# A helical minibinder against a hemerythrin-like protein

The starting design was an 89-residue helical minibinder that lay against a largely helical face of its target, a hemerythrin-like domain-containing protein from Rhodospirillales. The structures and binding effects described here may be plausible, but all were computed and none was measured.

Target sequence: MGAITWRRQLSVGQPAIDDDHKHLIEYLNELDAALAAPRFQPVRVAKILVKLLEYTKEHFAREERIMQIVRYPKFEEHVAMHRAAVKMVSELSNRFSIEPTHENAEKLYKFTADWLVRHIILMDTQLTPYVRGVWA

Starting binder: SKLILSFIITILFSAAAAVDDPDDKEELKKFIKRVLRSMNPDDFRFFLRFYRRYLRERRRRLPSREGRRQFRRIVEIFGEVIKEVMSEQ

The predicted pose of the binder on its target:
């Protein structure tokens, strides 16, 4: 596991979406740091997970609204990817809530970090031609 | 959808069950208050229904001494926080 570094390749070119992605990466890096601590800190991990989930909810709403405004042709496919991620994160979060171990927190972090980076690179960057010149 | 909200709530229950240091407990109470205060009225009503259901189901499924201690910590922390949040409204 390692910290995620913001790179220009992650930019969608829309300020609100890019800012959201930077914040999500910051929460994931916070979680990575918490999981690297010498002693497992389940309360610290839980608080970071709640902040990440709260922000993810707001981010998906903003991104989906922007997609509607610009009439993004792959809107339904993109929303389905968001819903699938929420379902998987929900399953992993439930496992952590039942058994709050380092292993279960690690699985949740790994899935979320891998999913976010792939989703930005493969799906969100397709928004760029539609969102250029669209402010907020 | 209330799906993300239900997972936020269950994560907070897990944190409450796990907390044993008094300073961490006070910080967790402040954190939970912030989360509950951020909810719109529909989300808060959902939280209360979810909490009541959780208490009923947990009481029925607490065979171990550790499980009973965890349940008591959750009830203590959330009971206090809910009382404070509701008194502000």
């Amino acid at each position: 596991m390692g910290a995620i570094t913001w790179r220009r390749q992650l930019s969608v070119g829309q300020p609100a979406i890019d800012d959201d992605h930077k914040h999500l990466i910051e929460y994931l890096n916070e979680l990575d740091a918490a999981l690297a601590a010498p002693r497992f800190q389940p309360v610290r991990v839980a608080k970071i997970l709640v902040k990440l989930l709260e922000y993810t909810k707001e981010h998906f709403a903003r991104e989906e609204r922007i997609m509607q405004i610009v009439r993004y042709p792959k809107f339904e496919e993109h929303v389905a990817m968001h819903r699938a991620a929420v379902k998987m994160v929900s399953e992993l979060s439930n496992r952590f809530s039942i058994e709050p171990t380092h292993e279960n927190a690690e699985k949740l972090y790994k899935f979320t970090a891998d999913w976010l980076v792939r989703h930005i690179i493969l799906m969100d960057t397709q928004l760029t031609p539609y969102v250029r010149g669209v402010w907020a | 959808s209330k799906l993300i909200l239900s997972f936020i709530i269950t994560i907070l229950f897990s944190a409450a069950a796990a907390v044993d240091d008094p300073d961490d407990k006070e910080e967790l109470k402040k954190f939970i208050k912030r989360v509950l205060r951020s909810m719109n009225p529909d989300d808060f009503r959902f939280f209360l229904r979810f909490y009541r259901r959780y208490l009923r189901e947990r009481r029925r499924r607490l065979p171990s001494r550790e499980g009973r201690r965890q349940f008591r910590r959750i009830v203590e922390i959330f009971g206090e926080v809910i009382k404070e949040v509701m008194s502000e409204q």

The binder's first helix supplied most of the interface. Its Leu3, Ile4 and Phe7 lay near the target's Val86 and Ser90, its Ile8, Ile11 and Leu12 gathered around the target's Val50, and its Ser14 hydrogen-bonded to the backbone of the target's Ser97. From the second helix, Leu28 and Phe31 covered the target between Val43 and Lys51. The binder's Arg34 and Asp43 formed salt bridges with the target's Glu54 and Lys57, respectively.

Each step made one swap in the best binder so far, called the template, and was judged against it.

## Along the first and second helices

The first step was Thr10→Ser, at a first-helix residue that only grazed the target's Ser97. The swap was predicted to be beneficial, and this design became the template. Serine stayed just as distant from Ser97, but the binder's Leu3 and Phe7 gained contacts with the target's Ser90 and Asn94, respectively. Removing the threonine methyl may have let the helix settle differently.

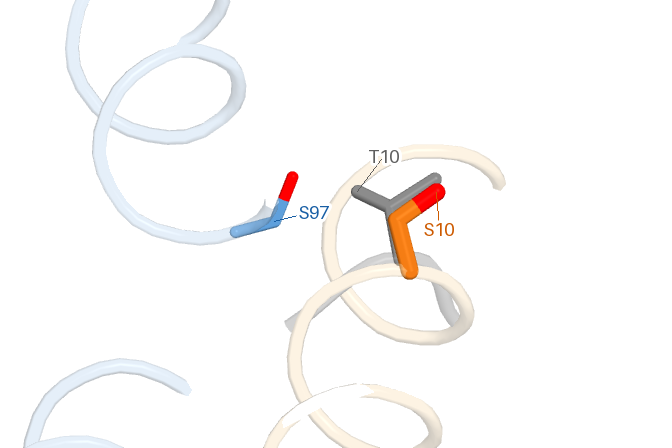
Thr10→Ser beside the target's Ser97, with the old side chain in gray, the new one in orange and target residues in blue. Throughout, dashed lines are the polar contacts of just the one model drawn; the text follows the consensus of the predictions, so the two can differ.

Leu28→Ala shortened a second-helix side chain that, in this template, rested on the target's Lys47. The variant was a far poorer predicted binder and was dropped. Alanine scarcely reached the target's Val43, and the binder's Leu12 and Phe31 lost their respective contacts with the target's Val50 and Lys51. Leucine's bulk probably both covered the target and braced neighboring side chains.

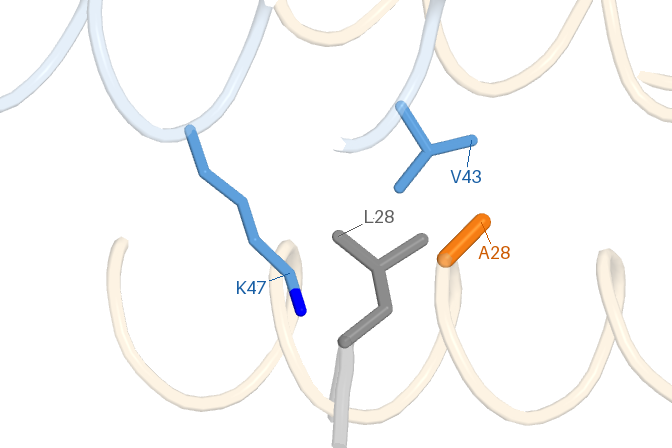
Leu28→Ala, shown with the target's Val43 and Lys47.

Leu3→Met put a longer, unbranched side chain near the start of the first helix, where leucine lay against the target's Ser90. It was predicted to be neutral, so leucine stayed. Methionine met the same serine, suggesting that either nonpolar shape could cover this spot.

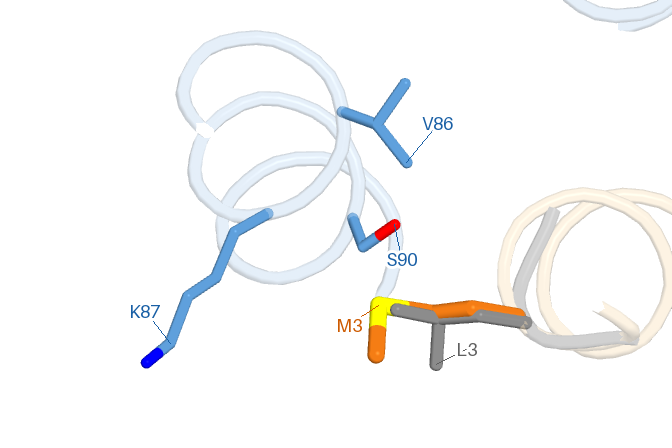
Leu3→Met beside the target's Val86, Lys87 and Ser90.

## Around the target's Val50 and Glu54

Ile8→Lys introduced a charge into the first helix, where isoleucine touched the target's Val50, Leu53 and Glu54. The calculation disfavored it, and Ile8 was retained. Lysine kept those neighbors and even formed a salt bridge with Glu54, but the bridge from the binder's Asp43 to the target's Lys57 disappeared. A charged group pays a price for shedding water beside nonpolar residues, and the new ion pair may not have repaid it.

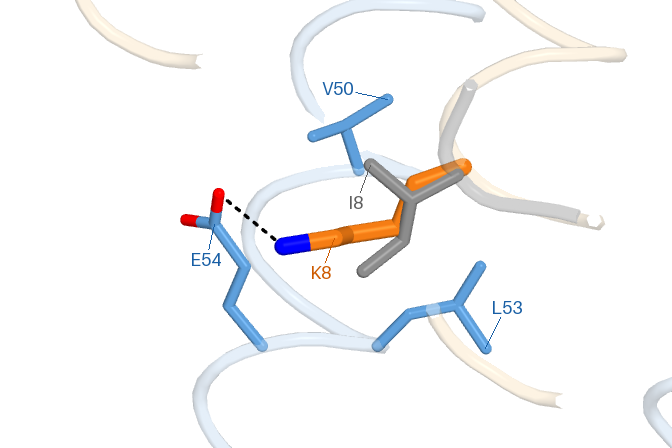
Ile8→Lys among the target's Val50, Leu53 and Glu54.

Val35→Asn placed an amide on the second helix, where valine leaned on the target's Glu54. This design ranked lower and was set aside. Asparagine made only glancing contact with the target's Val50 and Glu54, and the salt bridges from the binder's Arg34 and Asp43 were both lost. Valine's compact nonpolar surface likely helped to hold this edge where the charges could pair.

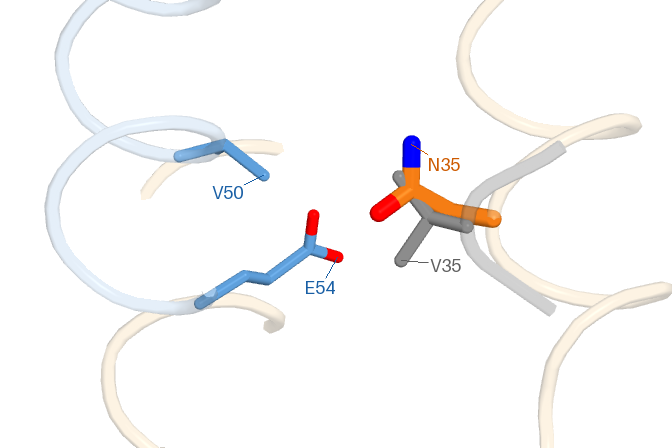
Val35→Asn next to the target's Val50 and Glu54.

Phe31→Leu removed a second-helix ring that spanned the target's Lys47, Val50 and Lys51. The swap was predicted to be deleterious and was not kept. Leucine reached Lys47 and Val50 but fell short of Lys51, and the binder's Asp43 lost its salt bridge. Lysine has a long hydrocarbon stem below its charge, and in this pose the broad ring may have covered those stems better.

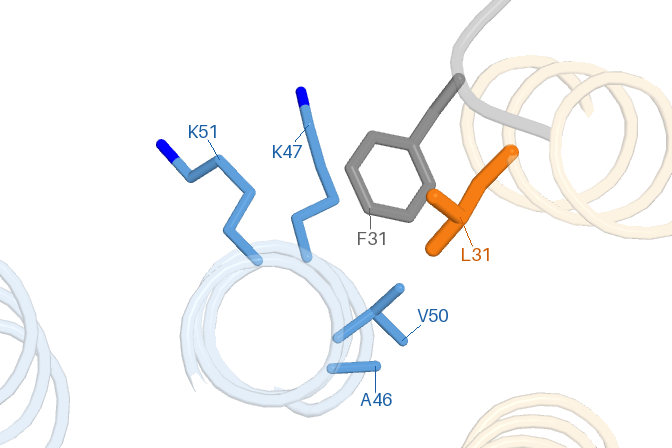
Phe31→Leu with the target's Ala46, Lys47, Val50 and Lys51.

Phe31→Val set a still smaller side chain in place of the ring over the target's Lys47, Val50 and Lys51. The result was a poorer predicted binder, leaving the template unchanged. Valine touched only Lys47 and, as in the leucine variant, the binder's Ile11 came away from the target's Val50. Both results suggested that this template depended on reach at position 31.

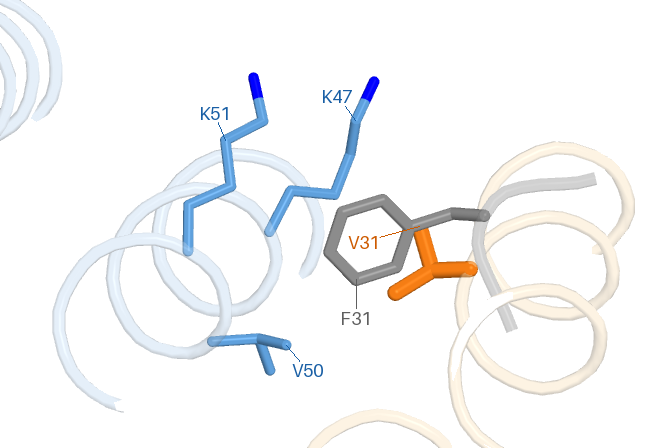
Phe31→Val with the target's Lys47, Val50 and Lys51.

## The first helix and the surface around the target's Ser93

Phe7→Ala cut a first-helix ring back to a methyl group where it had lain on the target's Ser90 and Asn94. The design ranked far higher and became the template, now carrying Phe7→Ala/Thr10→Ser. Alanine itself only brushed the target's Leu53, Val89, Ser90 and Ser93, but its neighbors gained contacts: the binder's Leu3 with the target's Val86 and Lys87, and its Ser10 with Ser93.

The ring had probably been too bulky for this rather polar patch, propping the helix away from the target. The predicted gain came even though the binder's Ser14 lost its hydrogen bond to the target's Ser97. A side chain can thus touch the target and still hinder the overall fit.

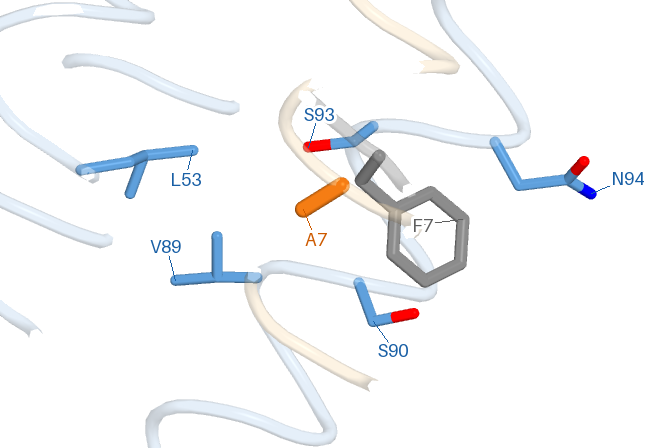
Phe7→Ala facing the target's Leu53, Val89, Ser90, Ser93 and Asn94.

Ile11→Val took one carbon from a first-helix residue that now nestled among the target's Ala46, Leu49, Val50, Leu53, Ser93, Phe96 and Leu108. The swap was predicted to be neutral, and isoleucine remained. Valine held only Ala46, Leu49 and Val50, while the binder's Ser14 regained its hydrogen bond to the backbone of the target's Ser97. That bond may have compensated, though the contacts did not fully explain why so much packing could be spared.

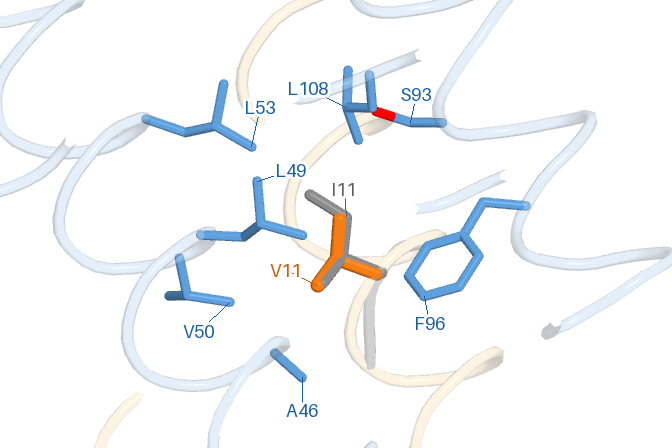
Ile11→Val amid the target's Ala46, Leu49, Val50, Leu53, Ser93, Phe96 and Leu108.

## The second helix over the target's Val43 and Lys47

Phe31→His substituted a smaller, more polar ring for one that, in the current template, touched the target's Lys47 and Val50 but no longer Lys51. It ranked about level with the template and was not adopted. Histidine preserved both contacts, so a polar ring apparently covered this patch well enough.

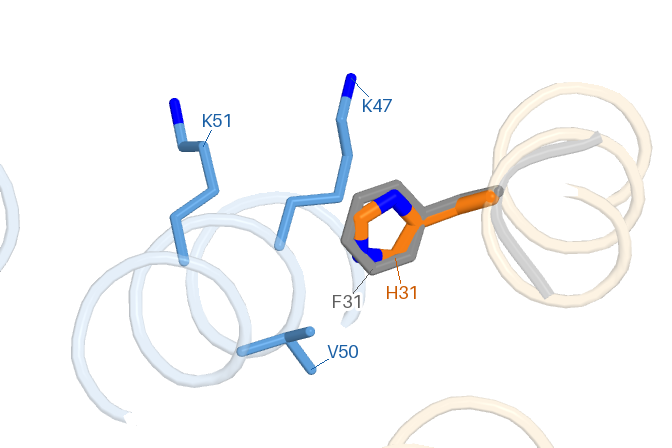
Phe31→His near the target's Lys47, Val50 and Lys51.

Asp24→Leu exchanged a charged second-helix residue, lying against the target's Val43, for a nonpolar one. The calculation neither favored nor disfavored it, and aspartate stayed. Leucine only skimmed Val43. Although leucine suits valine chemically, it presumably buried too little surface here to earn anything.

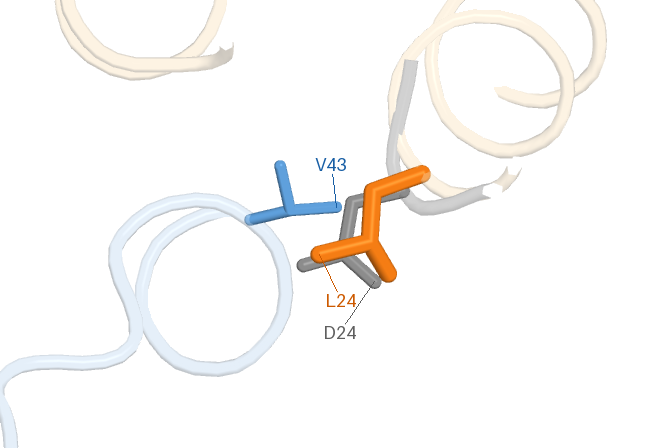
Asp24→Leu beside the target's Val43.

Phe31→Leu was then made in the Ala7 template, where the ring rested on the target's Lys47 and Val50. This time it was predicted to be neutral, and phenylalanine was kept. Leucine maintained both contacts. In the earlier template the same swap had cost a contact with the target's Lys51, whereas here there was none to lose, which may explain the difference. A verdict on a swap belongs to the background in which it was tested.

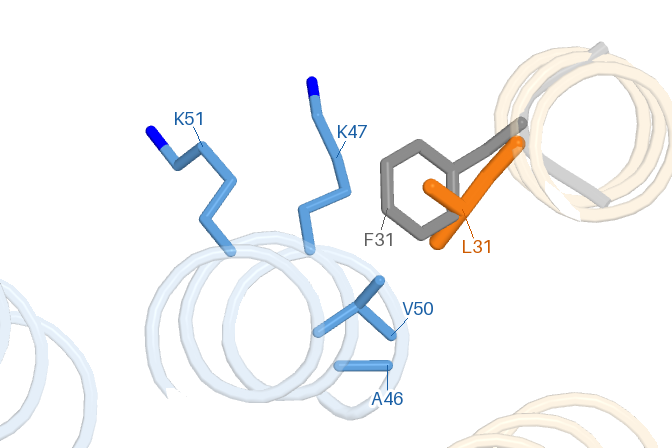
Phe31→Leu, drawn with the target's Ala46, Lys47, Val50 and Lys51.

## The nonpolar face of the first helix

Leu3→Met was also repeated, with leucine now contacting the target's Val86, Lys87 and Ser90. The variant was a comparable predicted binder and was not carried forward. Methionine lay on Val86 and Lys87 but left Ser90. In both templates, this end of the helix seemed to accept either side chain.

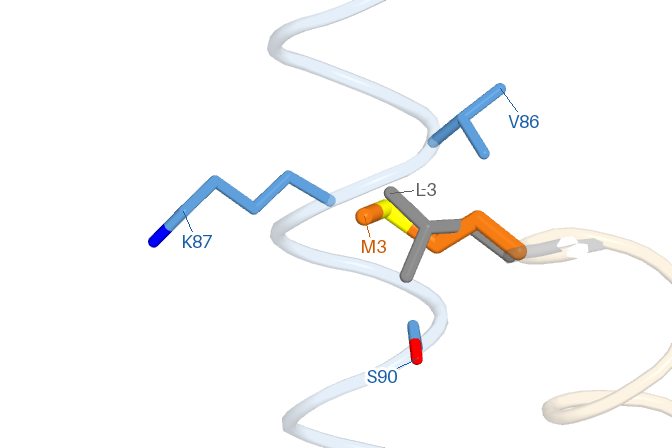
Leu3→Met, drawn with the target's Val86, Lys87 and Ser90.

Leu12→Met altered a mid-helix residue that sat against the target's Val50. The ranking hardly moved, and the template stood. Methionine touched Val50 only lightly, and no other contacts changed, which suggested that close packing by this residue was not critical by itself.

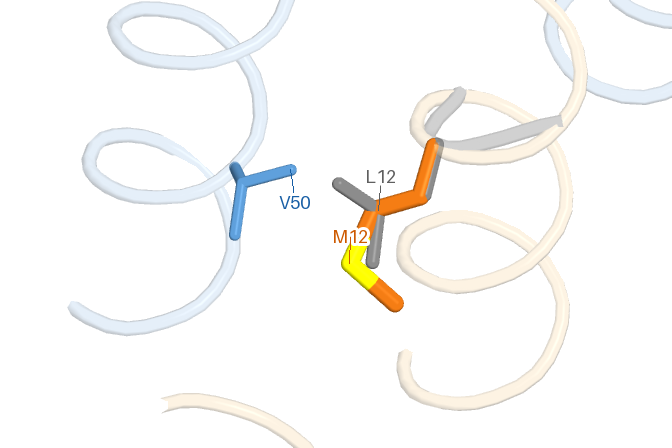
Leu12→Met next to the target's Val50.

Ile4→Leu moved the branch point of a side chain that met the target's Leu53, Lys57 and Val86. It was predicted to be neutral, so Ile4 remained. Leucine met the same residues, while the binder's Ala7 drew closer to the target's Val89 and Ser90 and its Leu3 parted from Val86. Nonpolar volume probably mattered more here than exact branching.

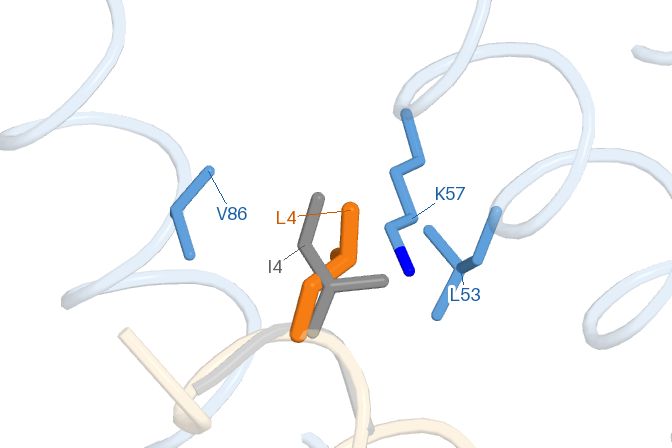
Ile4→Leu among the target's Leu53, Lys57 and Val86.

## The patch at the target's Lys47 and Val50

Phe31→Tyr added a hydroxyl to the ring lying on the target's Lys47 and Val50. The calculation showed no clear preference, and the template kept phenylalanine. Tyrosine held both contacts. Elsewhere, the binder's Tyr54 and Arg58 reached the target's Ile98, while its Ile11 lost touch with the target's Val50 and Phe96, so gains and losses may have canceled.

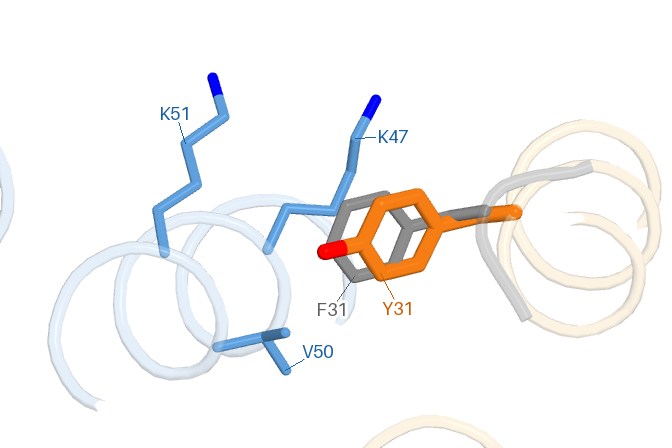
Phe31→Tyr with the target's Lys47, Val50 and Lys51.

## The whole interface

The best design overall carried Phe7→Ala/Thr10→Ser. It was a far better predicted binder than the starting design, and its interface was modelled with confidence.

Final binder: SKLILSAIISILFSAAAAVDDPDDKEELKKFIKRVLRSMNPDDFRFFLRFYRRYLRERRRRLPSREGRRQFRRIVEIFGEVIKEVMSEQ

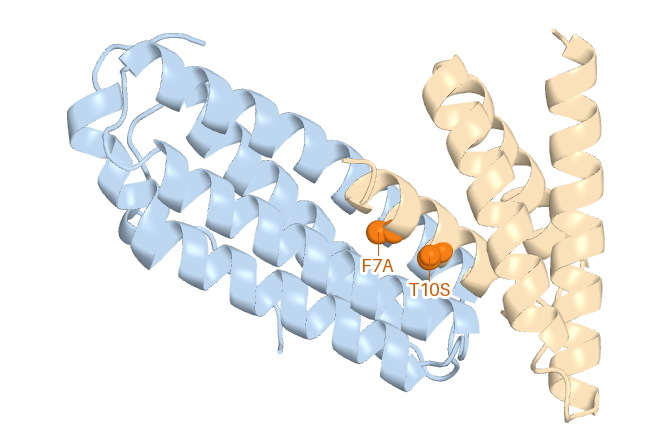
The whole final complex, with the target in pale blue, the binder in pale orange and the Phe7→Ala/Thr10→Ser side chains as orange spheres.

The predictions favored a first helix that combined nonpolar anchors with small side chains. The binder's Leu3 and Ile4 covered the area around the target's Val86, its Ile8 lay on the target's Val50 and Leu53, and its Ile11 reached in toward the target's Phe96 and Leu108. Similar nonpolar residues were tolerated at binder positions 3, 4, 11 and 12. Facing the target's Ser90 and Ser93, smaller was preferred: alanine at position 7 above all, and serine at position 10.

On the second helix, the calculation favored leucine over alanine at 28 and valine over asparagine at 35, each tested only before Ala7 was introduced. Position 31 accepted phenylalanine, tyrosine, histidine or leucine once Ala7 was present. Polar contacts bordered this core in the final model, although no swap tested them directly. The binder's Glu27 and Arg34 paired with the target's Lys47 and Glu54, its Ser6 hydrogen-bonded to the target's Ser90, and its Ser14, Tyr54 and Arg58 bonded to the target's backbone at Phe96 or Ser97.

By these predictions, the things to avoid in a binder were a bulky ring at position 7, a lysine in the nonpolar patch at 8, a loss of bulk at 28, an amide at 35, and a shorter side chain at 31 in poses where the ring reached the target's Lys51.